Tuning a nanobody against an Hpt domain protein

The target was an Hpt domain-containing protein from Enterobacterales, and the sequence used may be just one domain of it. The site lay on its helices, where acidic side chains sat among nonpolar ones. All structures and binding outcomes here were computed, and none was measured.

Target sequence: MSDPSFFQRFYVALEAYLQQAETEVRNGNLSAACKIAHKMLGLCQLFGTAEQTALCEQAENSQSLPNLRMILGDLRKMLTDNKSDRQ

Starting nanobody, numbered sequentially along the chain: QVQLVESGGGLVQAGGSLRLSCAASGFTGPINRMAWYRQAPGKEREWVAAIFISDGVAKYADSVKGRFTISRDNAKNTVYLQMNSLKPEDTAVYYCYVSSEDSYWGQGTQVTVSA

Predicted structure:
């Protein structure tokens, strides 16, 4: 049985990490962005969906800023859709 | 105009196999990821598998690992889902999905697995 406050805290935390990773990508910092993606992966493995986890795995292992930006964009789109459903 | 054309659905006995195809066309920007989702009657749509275009890495939902294989044709924007060892719980409408500048969905193809 899911606890709505757990989902809210999870999505708030995931959103915060995503914003940080997006900022590092804008600043050209691939290594820093991938480290944030690793933290996102840990969060998703505990509380996220398999799809969110798969995207975080791909983000962590990205070897280029353009590719990482596309994966983070997919995560952003997914969080926007889920936020609509959960309100 | 973007088009996603799915095919390969049908009726099959449990333990059987099907291969779904999705031909994608009309994209003006880069494609990041191609995926399959499914929706059974009365249930939420669920992610099944994805393939990332930049490196060809495939990812799967736990419920289908070892039974389903996602692949793509390197010369085309066509993605496949090979479904083996099918179970009645795999019965669903299967949707092709493409992530590019936006999210694009196919109309779906029915897969029915009889006991």

At the start, Arg33 in the nanobody's first binding loop, CDR1, formed salt bridges to the target's Glu51 and Asp74. Tyr37 and Trp47 in the nanobody's framework also met Glu51, while CDR2 lay against the target's Gln58. Each round made swaps in the template, meaning the best nanobody so far.

The first round was Asn32Thr + Asp55Asn. In CDR1, Asn32 had rested on the target's Met70 and hydrogen-bonded to its Asp74; in CDR2, Asp55 had hydrogen-bonded to target Gln58. The variant scored below the template and could not be placed reliably. Shorter, branched threonine may have failed to reach Asp74.

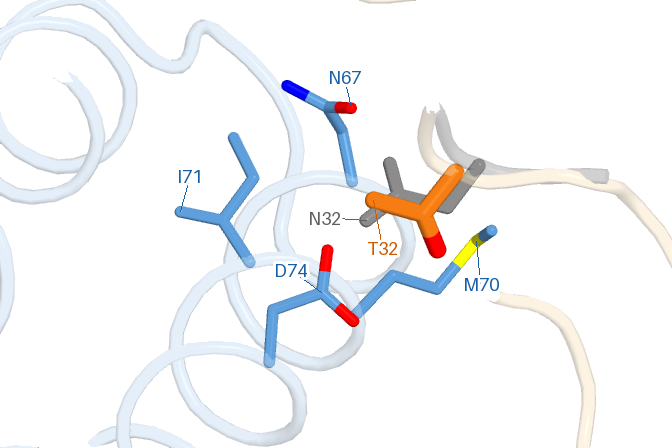
Asn32Thr near target Met70 and Asp74, with the old side chain gray, the new one orange and target residues blue. In every panel, a dashed line is a polar contact in that particular model; the text counts only contacts that most of the models share.

Round two tried Asp55Asn + Lys59Tyr, both in CDR2. Asp55 had bonded to target Gln58, while Lys59 had touched target Ala54 and formed a salt bridge with Glu57. This pair scored above the template and replaced it. Asn55 kept the hydrogen bond, and Tyr59 lay across Ala54, Glu57 and Gln58, also hydrogen-bonding to Gln58. The nanobody's Phe52 gained contact with Ala54 as its Val57 left Gln58. A broad ring with a polar tip plausibly suited this helix better than a flexible charge.

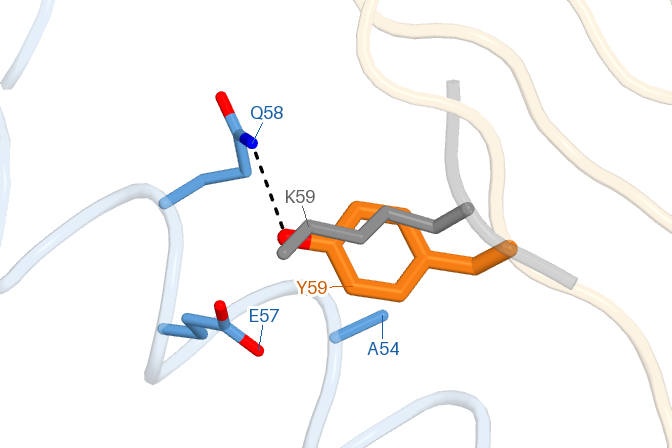
Lys59Tyr beside target Ala54, Glu57 and Gln58.

Next came Ser99Lys + Ser103Gly in CDR3, where the serines had hydrogen-bonded to target Asp74 and Lys77, respectively. Scoring above the template, both swaps were carried forward. Lys99 lay against target Met70 and Asp74 and formed a salt bridge with the latter, while Gly103 made no lasting contact. Lysine probably fitted by offering methionine a hydrocarbon stem and aspartate a positive tip. Elsewhere, the nanobody's Tyr97 gained a hydrogen bond to Asp74 and its Asn32 lost one; its Arg33 released target Glu51, and its Phe52 traded target Ala54 for Ile71.

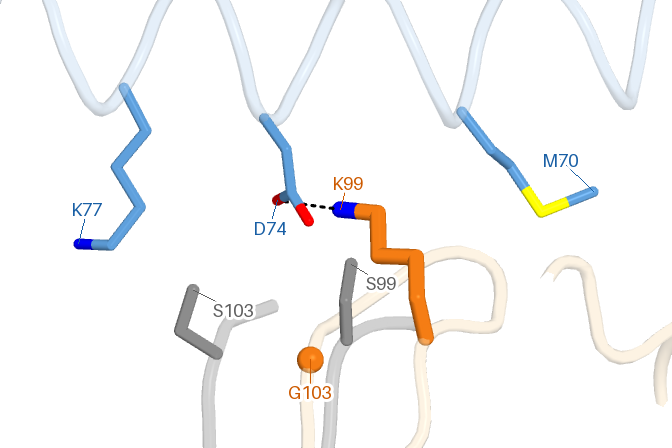
Ser99Lys + Ser103Gly with target Met70, Asp74 and Lys77.

Round four made Asn32Leu + Tyr59Lys. Asn32 had touched target Met70, and Tyr59 had covered target Ala54, Glu57 and Gln58. The result scored far below the template, with no dependable binding geometry. Losing the ring was a plausible cause, though leucine may have contributed.

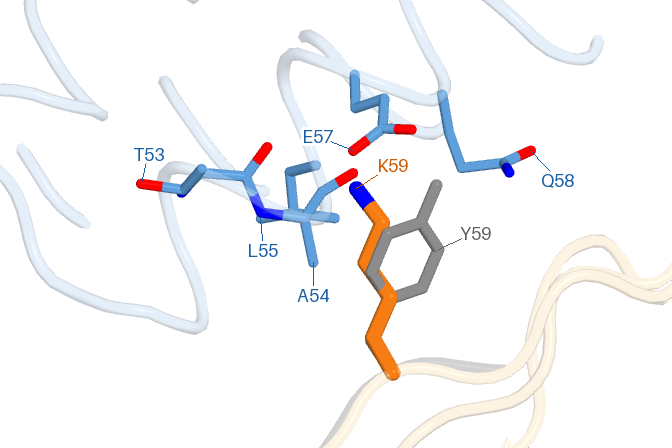
Tyr59Lys overlaid on the template's pose, near target Ala54, Glu57 and Gln58.

In Phe52Leu + Tyr97Arg, the outgoing phenylalanine had nestled against the target's Leu55, Gln58 and Ile71, and the tyrosine had hydrogen-bonded to its Asp74. This fifth variant scored well below the template, and its position was uncertain. Leucine may have filled the space less fully, or arginine may have crowded positive charge near the nanobody's Arg33 and Lys99.

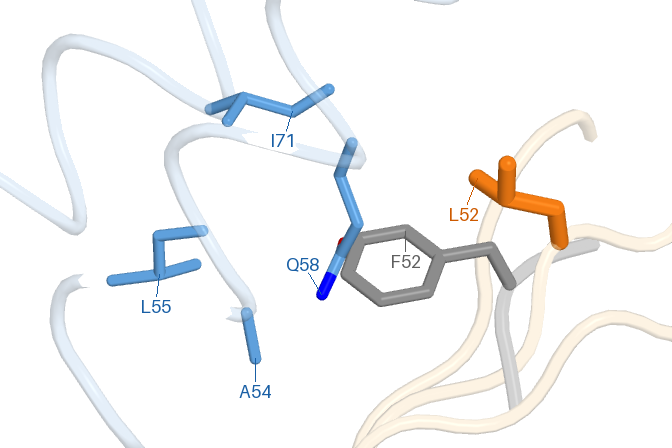
Phe52Leu among target Ala54, Leu55, Gln58 and Ile71.

Round six brought Arg33Tyr + Asn55Val. Arg33 had leaned on target Leu55 and paired with Asp74, while Asn55 had bonded to target Gln58. The score fell far below the template's, and no trustworthy complex emerged. Tyrosine cannot form a salt bridge and valine's side chain cannot hydrogen-bond, so either loss could have mattered.

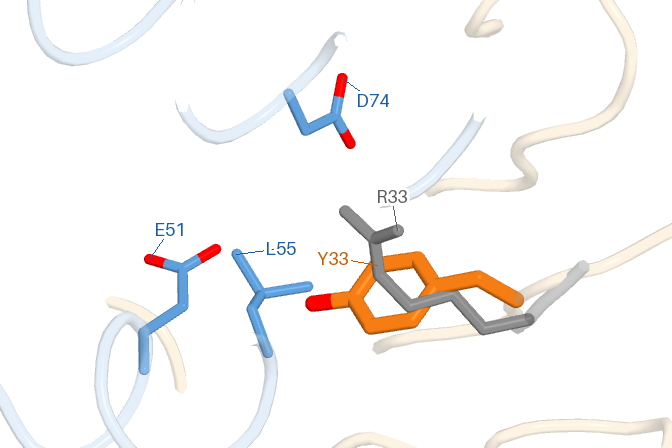
Arg33Tyr overlaid on the template's pose, with target Glu51, Leu55 and Asp74.

Tyr59Lys + Glu101Asp followed. Tyr59 had spanned target Ala54, Glu57 and Gln58, whereas Glu101 in CDR3 had only grazed target Met70. The pair scored far below the template and had no clear placement. Glu101's marginal contact put suspicion on the lost tyrosine, although the starting design had docked with lysine there.

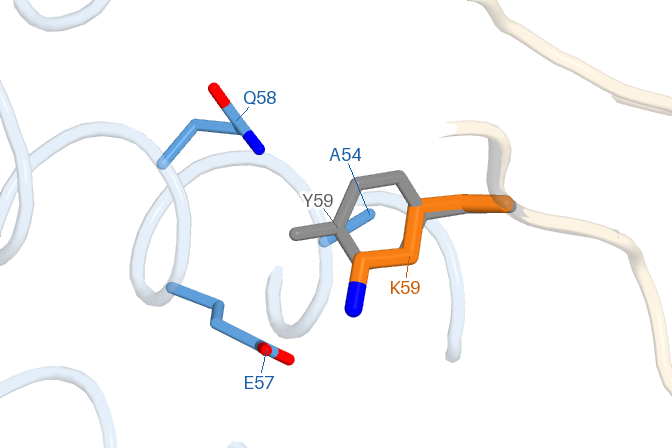
Tyr59Lys superimposed on the template's pose, beside target Ala54, Glu57 and Gln58.

Round eight combined Asn32Ser + Ser54Ala. Asn32 had rested on target Met70, and Ser54 in CDR2 had brushed target Gln58 and Asn67. The variant scored above the template and took its place. Ser32 kept the Met70 contact and added a hydrogen bond to Asn67, which Ala54 only skimmed. The nanobody's Arg33 regained its bridge to target Glu51 and its Tyr97 settled against target Asp74, while its Phe52 left target Ile71. Small, polar serine may have let CDR1 seat better, though alanine's share could not be separated.

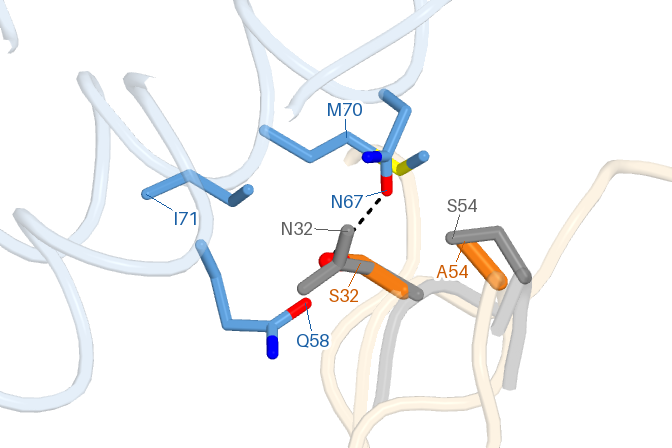
Asn32Ser + Ser54Ala with target Gln58, Asn67, Met70 and Ile71.

With Asn55Gln + Tyr59Asn, round nine changed residues that had both hydrogen-bonded to target Gln58, the tyrosine also covering Ala54 and Glu57. It scored far below the template, leaving the new contacts unresolved. Both replacements could still form hydrogen bonds, which suggested that reach and shape mattered beyond polarity.

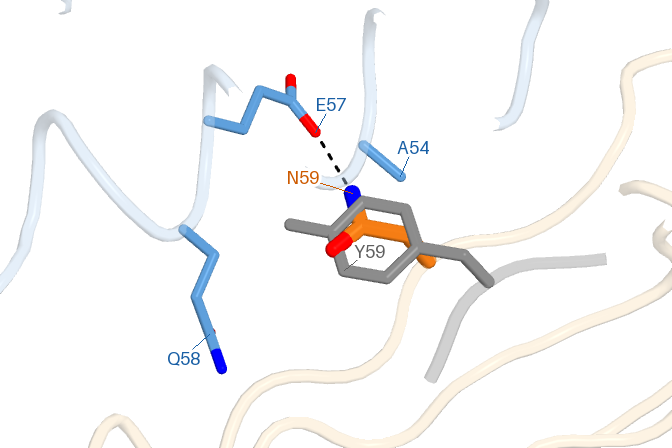
Tyr59Asn facing target Ala54, Glu57 and Gln58.

Round ten made Ser32Tyr + Arg33Tyr. Ser32 had contacted target Asn67 and Met70; Arg33 had bridged target Glu51 and Asp74 while touching Leu55. The design scored far below the template. Tyr32 lay on Asn67 and Met70 without the hydrogen bond, and Tyr33 touched Leu55 and hydrogen-bonded to Asp74, but the salt bridges were gone. The nanobody's Pro30 and Tyr97 also lost packing. Neutral bulk was apparently a poor substitute for charge pairing.

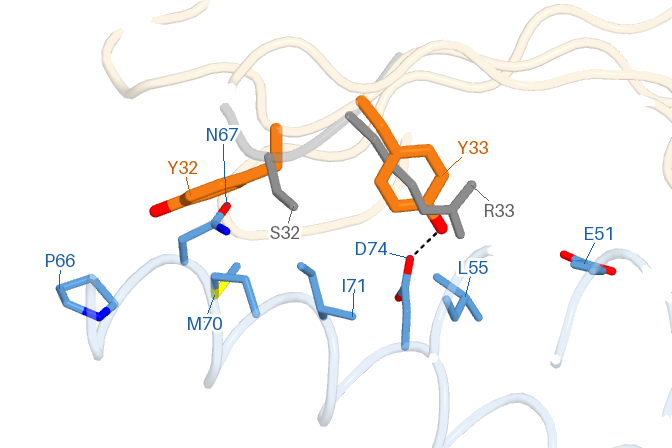
Ser32Tyr + Arg33Tyr with target Glu51, Leu55, Asn67, Met70 and Asp74.

Then came Tyr59Arg + Tyr97Pro, replacing the ring over target Ala54, Glu57 and Gln58 and the ring bonded to target Asp74. Its score landed far below the template's, without a convincing docked arrangement. Arginine may have matched the helix less well, and proline, which restricts the backbone, could have distorted the base of CDR3.

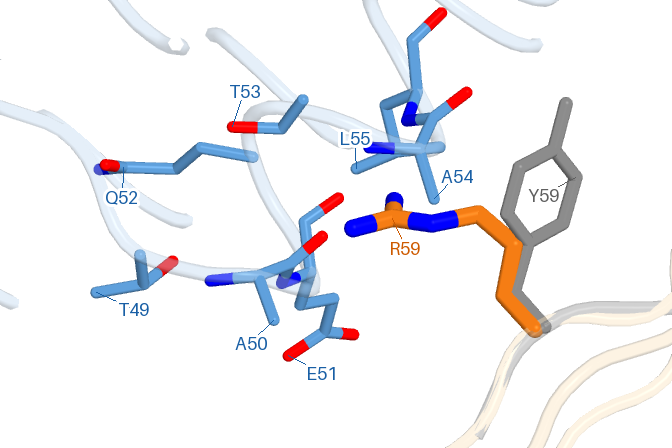
Tyr59Arg overlaid on the template's pose, near target Ala50, Glu51, Thr53 and Ala54.

Round twelve tried Pro30Met + Ser100Ile. Pro30 in CDR1 had sat against target Met70, which Ser100 in CDR3 scarcely reached. This variant scored far below the template. Met30 found no stable contact and Ile100 stayed marginal, while the nanobody's Ser32 lost its bond to target Asn67 and its Arg33 lost target Glu51 and Leu55. Proline's rigidity may have been holding those neighbours in place.

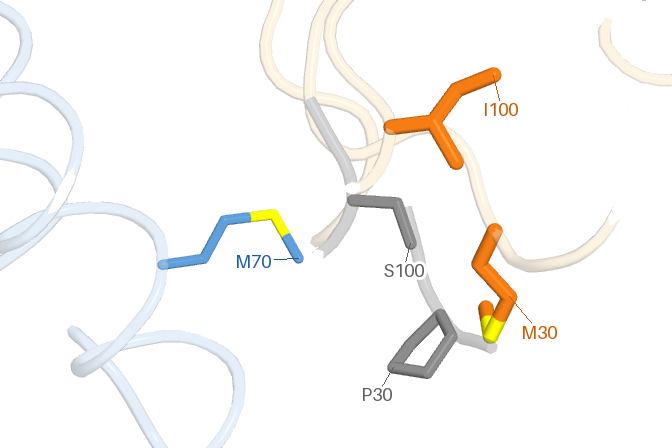
Pro30Met + Ser100Ile around target Met70.

In round thirteen the swaps were Tyr97Arg + Glu101Asp. Tyr97 had bonded to target Asp74, and Glu101 in this template had formed a salt bridge with target Arg69. Together they scored far below the template, with the binding mode unsettled. Aspartate may have been too short for the bridge, or arginine a poor fit for the ring's space.

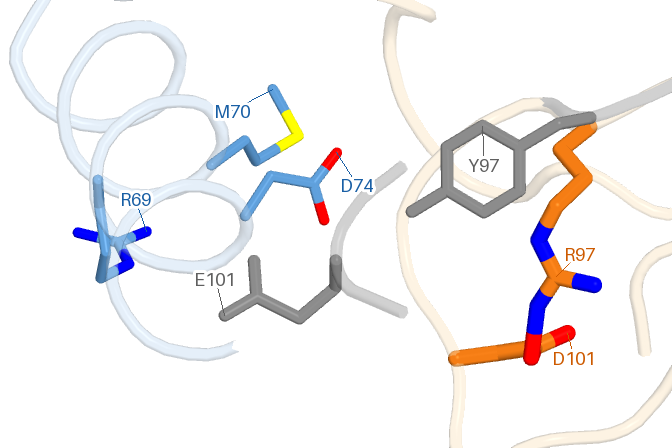
Tyr97Arg + Glu101Asp overlaid on the template's pose, with target Arg69, Met70 and Asp74.

Phe52Ile + Tyr59Asn altered the CDR2 rings that between them had covered target Ala54, Leu55, Glu57 and Gln58. The template scored far above this variant, which could not be positioned with confidence. The smaller side chains probably left too much of that helix uncovered.

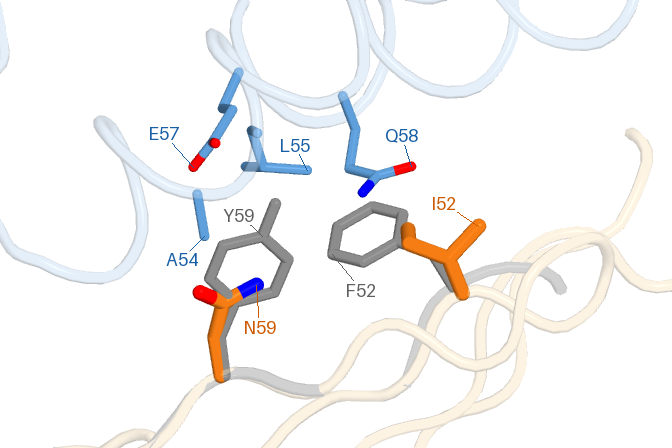
Phe52Ile + Tyr59Asn overlaid on the template's pose, with target Ala54, Leu55, Glu57 and Gln58.

Round fifteen made Tyr97Phe + Glu101Arg, at the residues that had engaged target Asp74 and Arg69, respectively. It scored far below the template. Neither new side chain held a steady contact, and CDR1 lost interactions with target Met70, Asn67 and Glu51. Phenylalanine lacked the hydroxyl for Asp74, and arginine would be expected to repel Arg69; either could explain the drop.

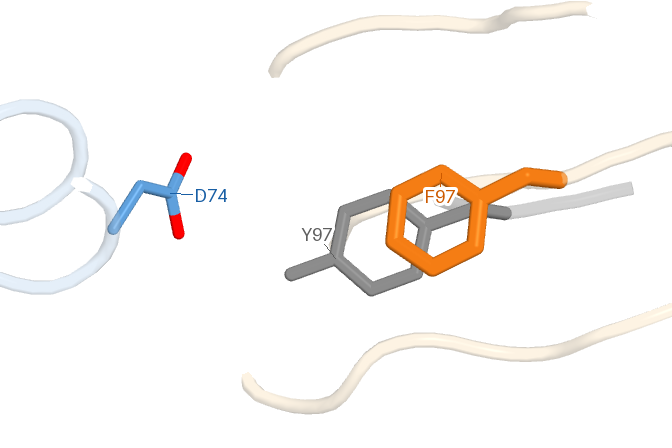
Tyr97Phe beside target Asp74.

Round sixteen paired Ser32Tyr + Tyr97Trp. Ser32 had touched target Met70 and bonded to Asn67, and Tyr97 had bonded to target Asp74. The pair scored far below the template and gave no reliable structure of the complex. Both replacements were larger, so crowding was a reasonable guess.

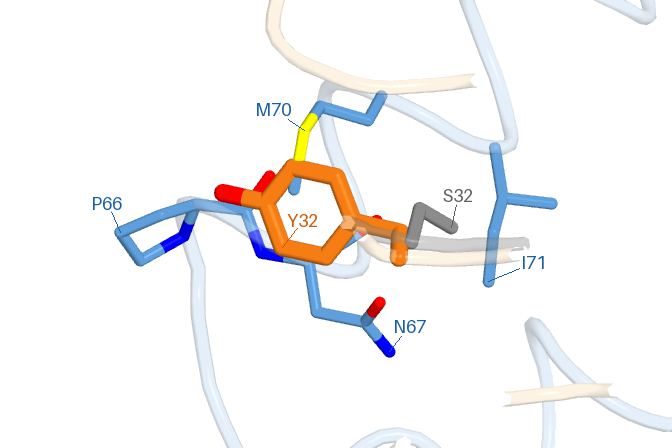
Ser32Tyr overlaid on the template's pose, near target Pro66, Asn67, Met70 and Ile71.

The best design overall came from round eight and carried Asn32Ser + Ser54Ala + Asp55Asn + Lys59Tyr + Ser99Lys + Ser103Gly. It scored far above the start, with a confidently predicted interface.

Final nanobody: QVQLVESGGGLVQAGGSLRLSCAASGFTGPISRMAWYRQAPGKEREWVAAIFIANGVAYYADSVKGRFTISRDNAKNTVYLQMNSLKPEDTAVYYCYVKSEDGYWGQGTQVTVSA

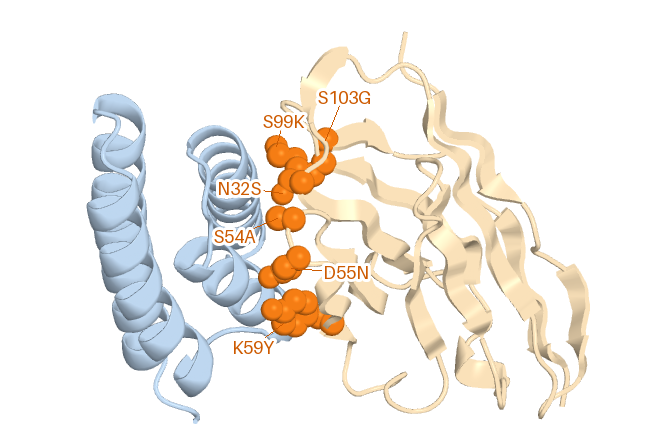
The whole final complex, with the target pale blue, the nanobody pale orange and side chains that differ from the start as orange spheres.

Because swaps came in pairs, lessons about single positions remained inferences. The predictions favored complementary charges: nanobody Arg33 between target Glu51 and Asp74, Lys99 at target Asp74, and Glu101 opposite target Arg69. They favored aromatic cover from Phe52 and Tyr59 on the helix bearing target Ala54 and Gln58, with Asn55 hydrogen-bonding alongside, and tyrosine at 97 against target Asp74. Near target Met70 and Asn67, they preferred rigid Pro30 and small, polar Ser32. Framework Tyr37 and Trp47 contacted target Glu51 but were never varied, nor was Glu44, which sat near the like-charged target Asp85.

By these predictions, the things to avoid were replacing the rings at 52, 59 or 97, adding bulk at 32, removing the proline at 30, and neutralizing Arg33 or reversing the charge at 101.